Q: The target is acylphosphatase from a Chloroflexota bacterium, possibly one domain of it: MKIVSILINGKVQGVGFRAFVLGCANSRGLIGWVKNLRDGRVNIVAGGSEHDLDVFLAAVKSGPPGSKVNHIIVDEVQYDERLNNGLQNFVVVGR

The starting antibody Fv, with heavy (H:) and light (L:) chains each numbered sequentially, is: VH: EVQLQQSGPELVQPGASVKISCKTSGYDFTTLFIHWVKQSHGKSLEWIGGIFAHNDVTSYKQSFKDKATLTVDKSSSTAYMELNSLTSEDSAVYYCATHPFNYWGQGTLVTVSA VL: DILLTQSPAILSVSPGERVSFSCRASQSVEPFLHWFQQRINGSPRLLIEYAKYLVSGIPSRFSGSGSGTDFTLTINSVESEDIADYYCQQLSNGIATFGSGTKLEIK

Computed backbone of the complex, before any changes:
């Protein structure tokens, strides 16, 4: 299982972006979470196969109507507390 | 597995309106973006628009902005498309599909008779 | 607005032959290009997403390639069940555009 951390800059809060990400992740059976950051960015951590993560990244970059993805940073990570403590689905964190 | 079940065929007169339903099952409806596609007999696929069930935000192809109205009913997990002021050029099969077009309804035939 | 041009309009091949479908976009759409199959009287079926990723359950004889404005769907060895219309599609920001389609006929 590969784990990636994704940071997304742009018009990505207040436009249904996290709900869109949840739908994209669920359609691929990915585990992880998505969170709004105080600085206006969105942070995603997702776990799955390399193939499914590649497709997911492309889908997230497309975004829902009314959004704009200006910049995306993707890093492979070895550990995430939620995933390593048994998270088996994809969830929205916070409000 | 998401399933999309569309309402049955419609035979309508010019100038009337029709409302087509697309009932979803097998998934959380509020995470779905539902697209609508027109296919006239013997012709290619034409995107009409889409609606995000989460927040009711719509997107339309310009040529359909005054023709189609997309809505959702979250309590029944159903998306709707209303076509107004029908003409013979509106005779087609209409499909609903989930974003990213990985699941499609069976299609609804609309026939506008003179 | 993005225009997708598919060529040729009709491909006629023998069973077992390799066939390729062309889709050209009026501007770069990479990677947001997808391929669909539609058999007679059927709903469209997604084959390839994001130019090159085979959808789960689609036979491995199908593949996608291309970049920028020029994209190709390939069937390595055509079978009789592959008789259908094939469409490319651009999809971004919840807005879609379909190509004109290519009809595959089997001799």
């Amino acid at each position: 299982m590969k784990i990636v951390s994704i940071l997304i800059n742009g018009k990505v809060q207040g436009v249904g972006f996290r709900a869109f990400v949840l739908g994209c992740a669920n359609s691929r059976g990915l585990i992880g979470w998505v969170k709004n950051l105080r600085d206006g960015r969105v942070n995603i951590v997702a776990g799955g196969s390399e193939h499914d993560l590649d497709v997911f990244l492309a889908a997230v970059k497309s975004g829902p109507p009314g959004s704009k993805v200006n910049h995306i940073i993707v890093d492979e990570v070895q550990y995430d507390e939620r995933l390593n403590n048994g998270l088996q689905n994809f969830v929205v964190v916070g409000r | 597995e998401v399933q999309l079940q569309q309402s049955g065929p419609e035979l309508v007169q010019p100038g009337a309106s029709v409302k087509i339903s697309c009932k979803t099952s097998g998934y959380d409806f509020t995470t779905l973006f539902i697209h609508w596609v027109k296919q006239s007999h013997g012709k290619s696929l034409e995107w009409i628009g889409g609606i995000f069930a989460h927040n009711d935000v719509t997107s339309y192809k310009q040529s359909f902005k005054d023709k189609a109205t997309l809505t959702v009913d979250k309590s029944s997990s159903t998306a709707y498309m209303e076509l107004n002021s029908l003409t013979s050029e509106d005779s087609a099969v209409y499909y609903c599909a989930t974003h990213p077009f990985n699941y499609w309804g069976q299609g609804t035939l609309v026939t506008v008779s003179a | 607005d993005i225009l997708l041009t598919q060529s040729p309009a009709i491909l006629s091949v023998s069973p077992g032959e390799r066939v390729s479908f062309s889709c050209r976009a009026s501007q770069s759409v990479e990677p947001f290009l997808h391929w669909f199959q539609q058999r007679i009287n059927g709903s469209p079926r997604l084959l390839i997403e994001y130019a090159k990723y085979l959808v789960s359950g689609i036979p491995s004889r199908f593949s996608g390639s291309g970049s920028g404005t020029d994209f190709t769907l390939t069937i390595n060895s055509v079978e009789s069940e592959d008789i259908a219309d094939y469409y490319c599609q651009q999809l971004s920001n919840g807005i879609a555009t379909f190509g004109s389609g290519t009809k595959l006929e089997i001799k």

A: Every structure and binding outcome here is a computed prediction, not a measurement.

Q: H:Phe33 packs on target Pro65, and L:Asn93 in CDR-L3 hydrogen-bonds to the backbone of target Ser62, Pro64 and Ser67. Would H:F33Y/L:N93L make binding stronger?

A: No, it is predicted to weaken. H:Tyr33 keeps Pro65, but L:Leu93 only grazes Ser62. Losing the asparagine's hydrogen bonds may outweigh new ones from L:Tyr50 and L:Tyr53.

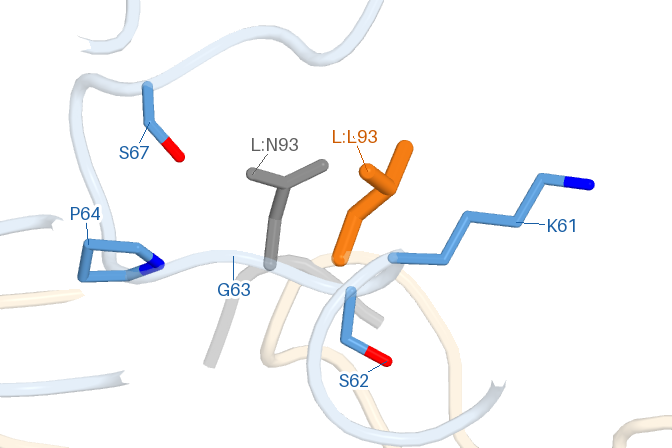
L:N93L near target Ser62, Pro64 and Ser67, with the old side chain gray, the new one orange and target residues blue. The close-ups each come from a single predicted structure, whose polar contacts are dashed; the description keeps to bonds found in a majority of the models.

Q: H:Phe52 in CDR-H2 covers target Gly16, Ala19, Phe20 and Pro64. How would H:F33Y/H:F52D change the interaction?

A: It would greatly weaken predicted binding. Neither new residue can be placed reliably. A charged aspartate probably suits this nonpolar patch poorly, though the mutations aren't separated.

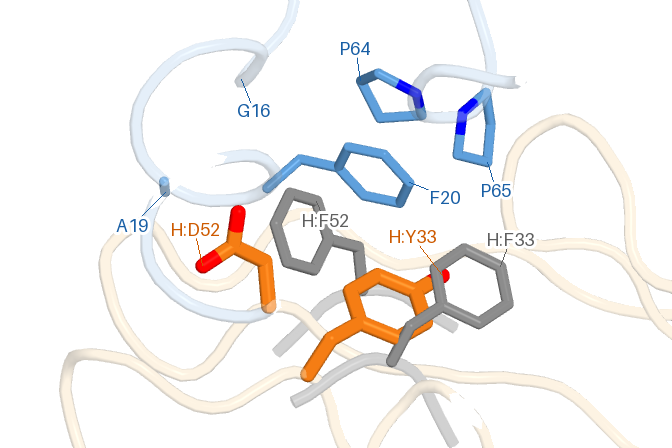
H:F33Y/H:F52D beside target Ala19, Phe20, Pro64 and Pro65.

Q: L:Ser92 just brushes target Ser62. Up, down or flat after L:S92R?

A: Up, in the prediction, so this becomes the parent sequence. The arginine also just brushes Ser62, and L:Asn93 loses its bond to Pro64, so the contacts don't explain the gain.

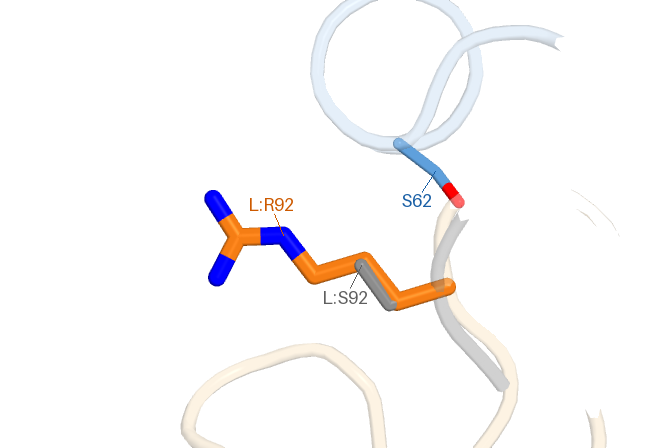
L:S92R beside target Ser62.

Q: H:His54 rests on target Ala19, and L:Asn93 bonds to Ser62. Does H:H54A/L:N93G leave affinity intact?

A: No, predicted affinity drops sharply. H:Ala54 hardly reaches Ala19. L:Gly93 keeps the main-chain bonds to Ser62 but lacks the side-chain one, and its flexibility may loosen the loop.

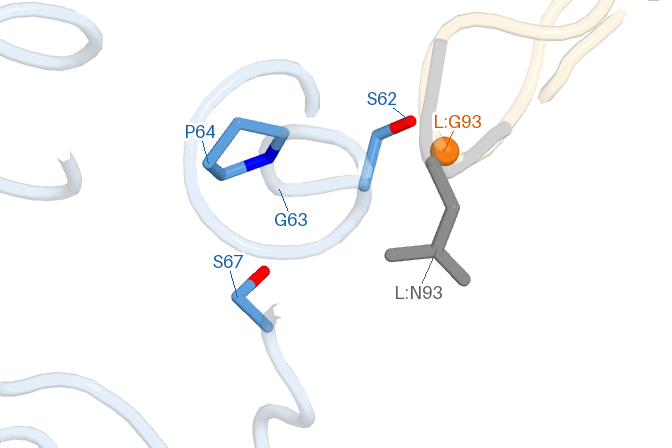
L:N93G near target Ser62, Gly63, Pro64 and Ser67.

Q: L:Phe32 lies against target Lys61 and Ser62, and L:Tyr53 against His51, Asp54 and Val55. Is binding worse or better with L:F32T/L:Y53H?

A: Much worse, as modelled. L:His53 keeps all three neighbours, but L:Thr32 makes no lasting contact and L:Asn93 loses a bond to Ser62. Threonine is probably too short to replace the ring.

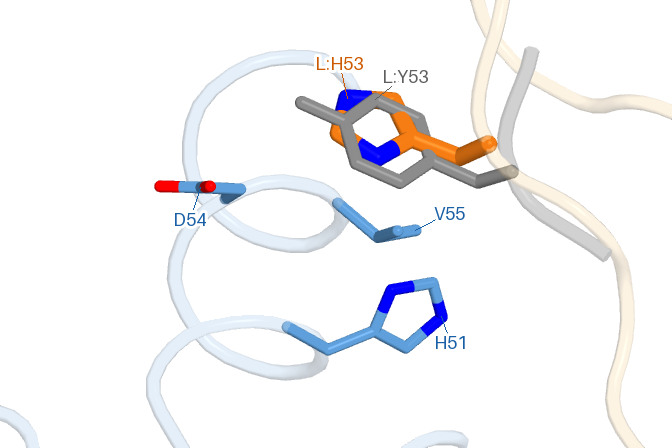
L:Y53H against target His51, Asp54 and Val55.

Q: H:Phe33 sits on Pro65, and L:Arg92 skims Ser62. With H:F33Y/L:R92L, would binding get stronger?

A: No, it is expected to weaken greatly. H:Tyr33 holds Pro65 and L:Leu92 now packs on Ser62, so the contacts offer no clear cause. Either the added hydroxyl or the lost arginine could matter.

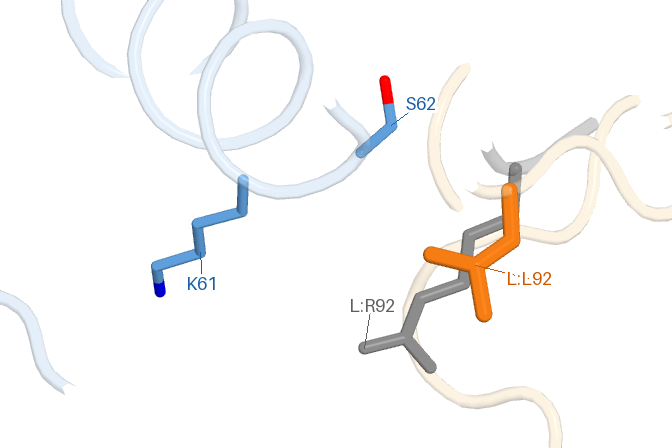
L:R92L near target Lys61 and Ser62.

Q: H:Thr31 in CDR-H1 touches target Leu22, and L:Asn93 bonds to Ser62. What would H:T31V/L:N93Y do to the interaction?

A: It would strengthen predicted binding, and both mutations join the parent sequence. H:Val31 offers Leu22 a fully nonpolar partner. L:Tyr93 lies along Ser62, Gly63, Ser67 and Lys68, pairs backbones with the first two, and hydrogen-bonds to the Val69 backbone. L:Arg92 gains a bond to the Lys61 backbone. This wider network plausibly helps, though the valine may contribute.

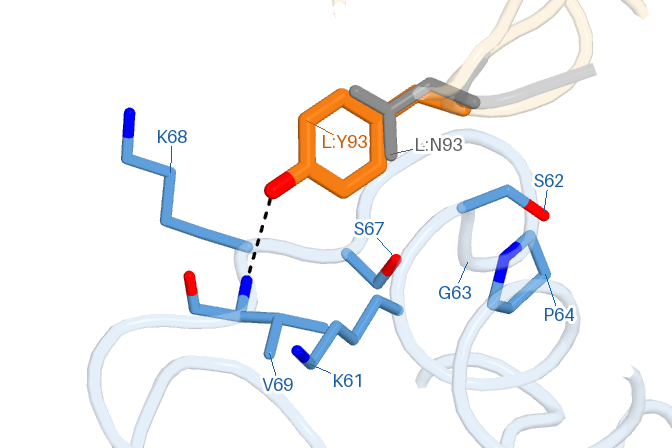
L:N93Y along target Ser62, Gly63, Ser67, Lys68 and Val69.

Q: In CDR-H3, H:His99 packs on target Phe20, while H:Phe101 has no steady partner. Up, down or flat with H:H99V/H:F101L?

A: Up, by prediction, and both are carried forward. H:Val99 gives up Phe20, but H:Leu101 meets Ser27, H:Pro100 meets Gly23 and Cys24, and H:Phe52 adds Pro65. Smaller side chains may let the loop settle against the target helix.

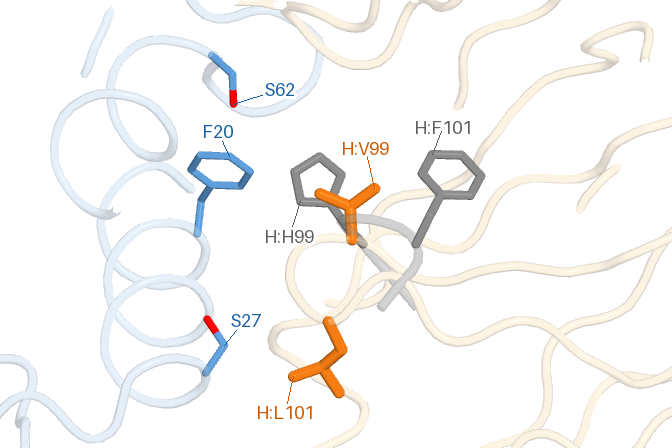
H:H99V/H:F101L near target Phe20 and Ser27.

Q: L:Pro31 grazes target Ala58. Is affinity preserved with L:P31Q?

A: Yes, predicted affinity is about the same, and the parent sequence stays. Glutamine only skims Ala58 and Lys61, suggesting a peripheral position.

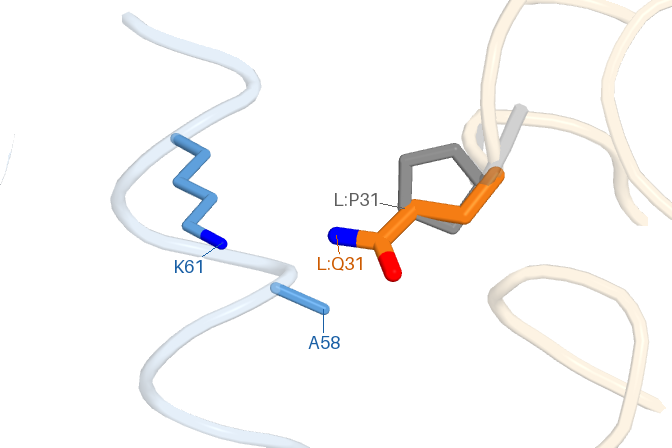
L:P31Q near target Ala58 and Lys61.

Q: L:Tyr50 in CDR-L2 covers target Val55, Ala58 and Ala59, and L:Tyr93 reaches from Ser62 to Val69. Worse or better with L:Y50L/L:Y93Q?

A: Far worse, in the model. L:Leu50 misses Ala59, L:Gln93 bonds only to Ser62, and L:Phe32 and L:Arg92 both lose Lys61. Giving up two rings probably leaves too little surface covered.

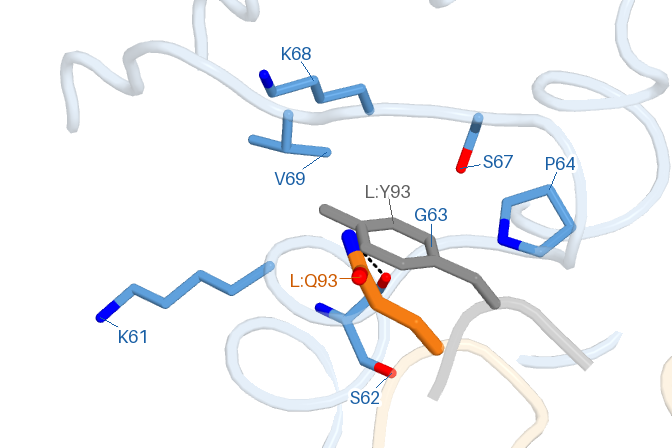
L:Y93Q near target Lys61, Ser62, Lys68 and Val69.

Q: H:His54 still rests on Ala19. Would H:H54A alone strengthen binding?

A: No, predicted binding stays about level, so it isn't kept. Alanine hardly reaches Ala19, while H:Asn55 gains a bond to the target Val15 backbone. This points to L:N93G in the earlier round with H:H54A, although the parent sequence differed.

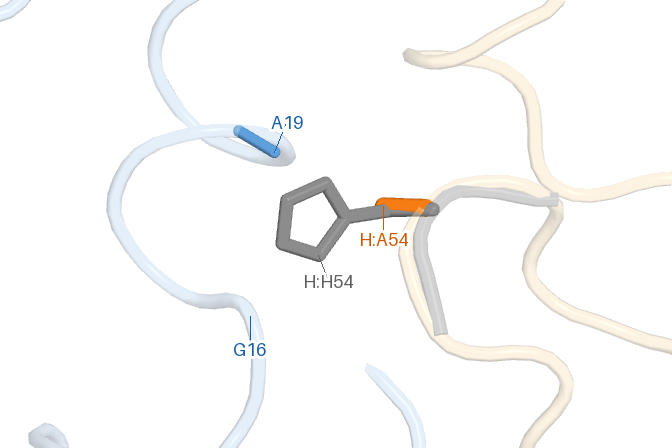
H:H54A near target Gly16 and Ala19.

Q: L:Tyr53 lies on His51, Asp54 and Val55, and L:Tyr93 bonds to Val69. How would L:Y53F/L:Y93R affect the interaction?

A: It would weaken it, as computed. L:Phe53 keeps its neighbours. L:Arg93 bonds to the Ser67 backbone and touches Lys68, but the Val69 bond goes, as does L:Arg92's to Lys61. Those losses seem the likelier cause.

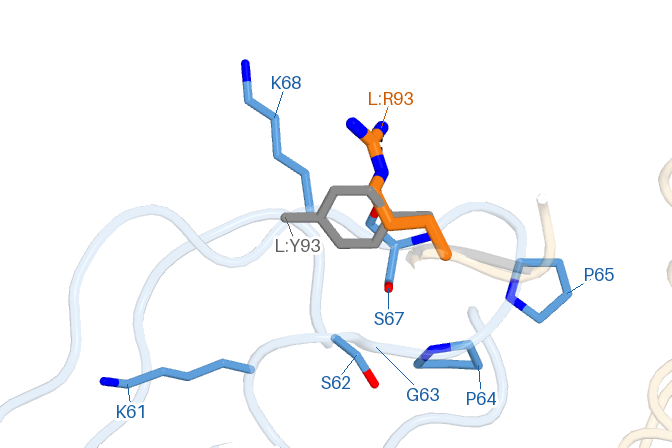
L:Y93R near target Ser62, Gly63, Ser67 and Lys68.

Q: H:His54 contacts Ala19, and L:Phe32 contacts Lys61 and Ser62. Up, down or flat after H:H54R/L:F32Y?

A: Down, the prediction says. Both keep their partners, and H:Asn55 gains the Val15 bond, so the contacts leave the drop unexplained.

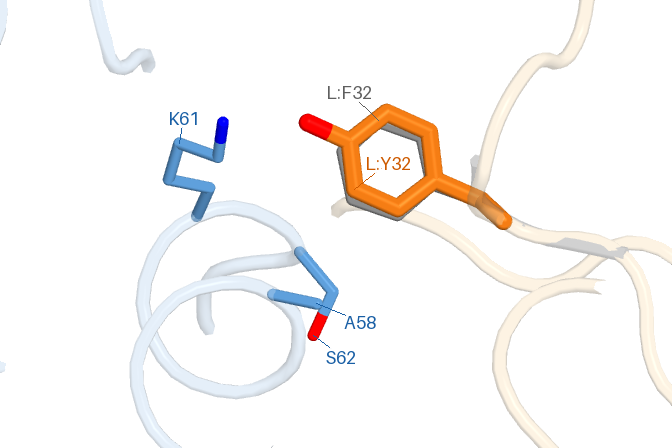
L:F32Y beside target Ala58, Lys61 and Ser62.

Q: H:Tyr27 packs on target Asn26 and bonds to the backbone of Gly23 and Ser27, while L:Tyr93 spans Ser62 to Val69. Does affinity survive H:Y27N/L:Y93L intact?

A: No, predicted affinity falls. H:Asn27 has no stable contact. L:Leu93 keeps the backbone pairing but packs only on Gly63, and L:Arg92 loses its Lys61 bond. Both replacements probably lack tyrosine's reach.

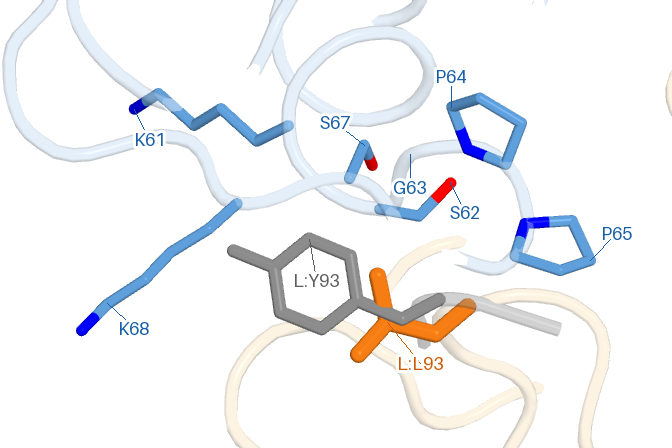
L:Y93L near target Ser62, Gly63, Ser67 and Lys68.

Q: L:Arg92 and L:Tyr93 bond to the backbone of Lys61 and Val69, respectively. Is binding worse or better with L:R92F/L:Y93F?

A: Much worse, by prediction. L:Phe92 packs on Ser62 and L:Phe93 covers the tyrosine's site, but both bonds vanish, and H:Pro100 loses Cys24. Packing apparently cannot replace hydrogen-bond donors here.

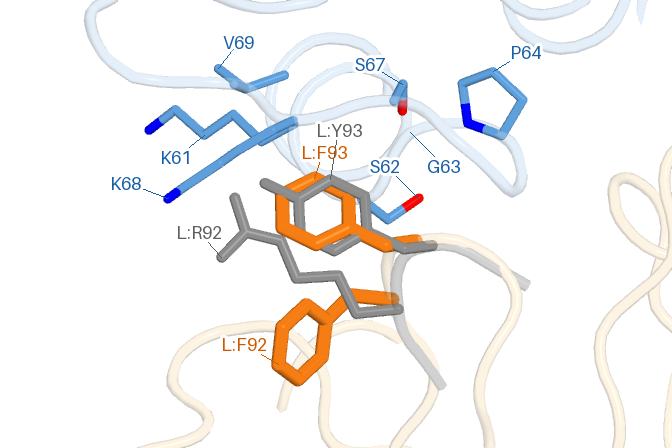
L:R92F/L:Y93F along target Lys61, Ser62, Lys68 and Val69.

Q: H:Val57 touches Pro65, and L:Tyr53 touches His51, Asp54 and Val55. Would H:V57S/L:Y53H give stronger binding?

A: No, modelled binding is about unchanged, and neither is kept. H:Ser57 retains Pro65, while L:His53 loses only Asp54. Histidine seems tolerated, which implicates L:F32T in their earlier pairing.

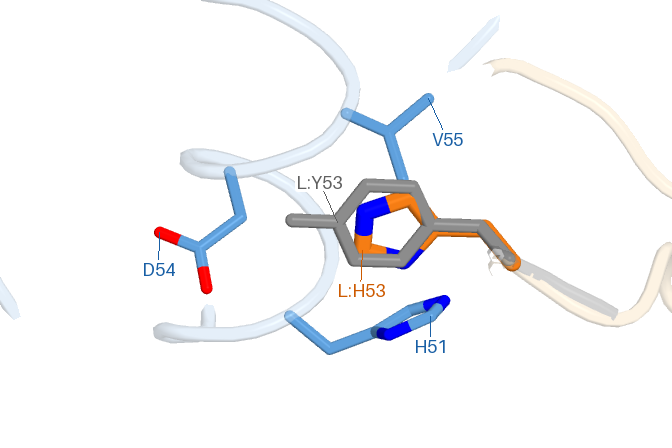
L:Y53H beside target His51, Asp54 and Val55.

Q: Framework residue L:Glu49 forms a salt bridge with target Arg28 and touches Val55, and L:Tyr50 covers Val55, Ala58 and Ala59. How would L:E49R/L:Y50F change the interaction?

A: It would weaken predicted binding severely. L:Phe50 keeps its packing, but L:Arg49 puts a positive charge beside Arg28. Trading attraction for repulsion is the likely cause.

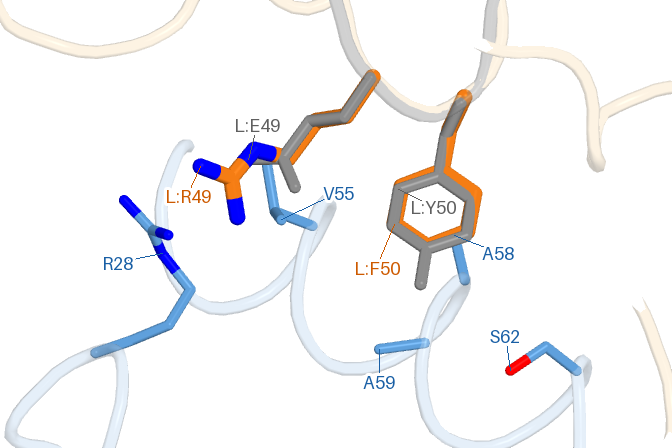
L:E49R/L:Y50F near target Arg28, Val55, Ala58 and Ala59.

Q: L:Tyr53 sits on His51, Asp54 and Val55, and L:Gly94 brushes target Gly63, Pro64 and Pro65. Up, down or flat with L:Y53N/L:G94A?

A: Far down, as predicted. L:Ala94 packs on Pro65, and L:Asn53 loses Asp54. Histidine lost that contact without evident cost, so the missing ring, or a loop strained without glycine, may matter more.

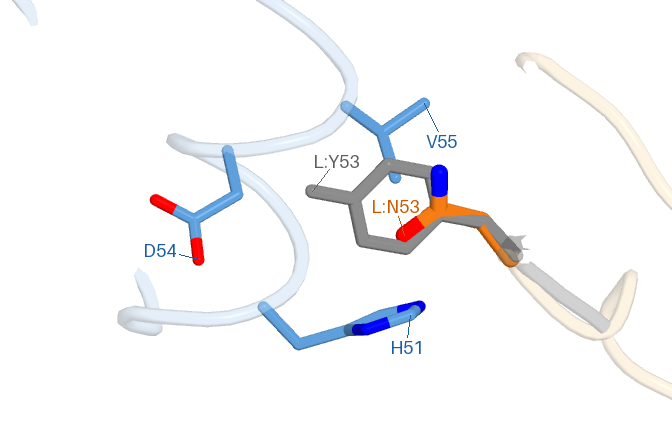
L:Y53N beside target His51, Asp54 and Val55.

Q: Which design comes out best overall?

A: The one carrying H:T31V/H:H99V/H:F101L/L:S92R/L:N93Y, with a confidently modelled interface and far better predicted binding than the start: VH: EVQLQQSGPELVQPGASVKISCKTSGYDFTVLFIHWVKQSHGKSLEWIGGIFAHNDVTSYKQSFKDKATLTVDKSSSTAYMELNSLTSEDSAVYYCATVPLNYWGQGTLVTVSA VL: DILLTQSPAILSVSPGERVSFSCRASQSVEPFLHWFQQRINGSPRLLIEYAKYLVSGIPSRFSGSGSGTDFTLTINSVESEDIADYYCQQLRYGIATFGSGTKLEIK

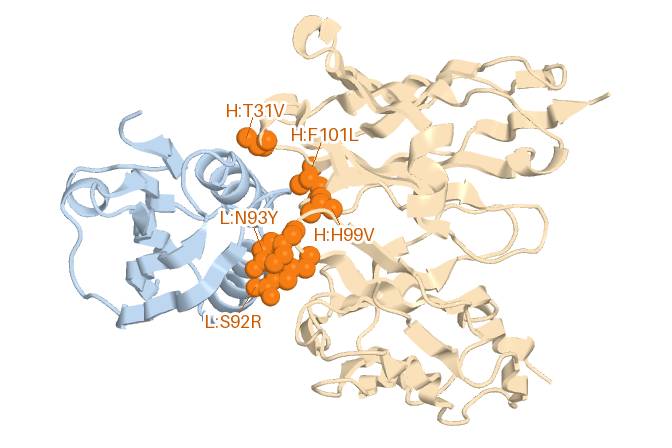
The whole final complex, with the target pale blue, the binder pale orange and side chains that differ from the start as orange spheres.

Q: What does this target want from a binder?

A: The predictions favor hydrogen bonds to the target's backbone from Lys61 to Val69, made by L:Arg92 and L:Tyr93. They favor aromatic rings at H:Phe52 over Ala19 and Phe20, H:Tyr27 by Asn26, L:Phe32 on Lys61 and Ser62, and L:Tyr50 and L:Tyr53 on the helix around Val55, where histidine can serve at L:53. Acidic L:Glu49 suits Arg28, and modest nonpolar side chains at H:31, H:99 and H:101 suit the binder's fit against the helix from Ala19 to Ser27. L:31, H:54 and H:57 allow some variation.

They disfavor positive charge facing Arg28, aspartate at H:52, a small residue at L:32, and purely nonpolar side chains at L:92 and L:93. Most of these preferences are inferred from paired mutations, so individual contributions remain uncertain.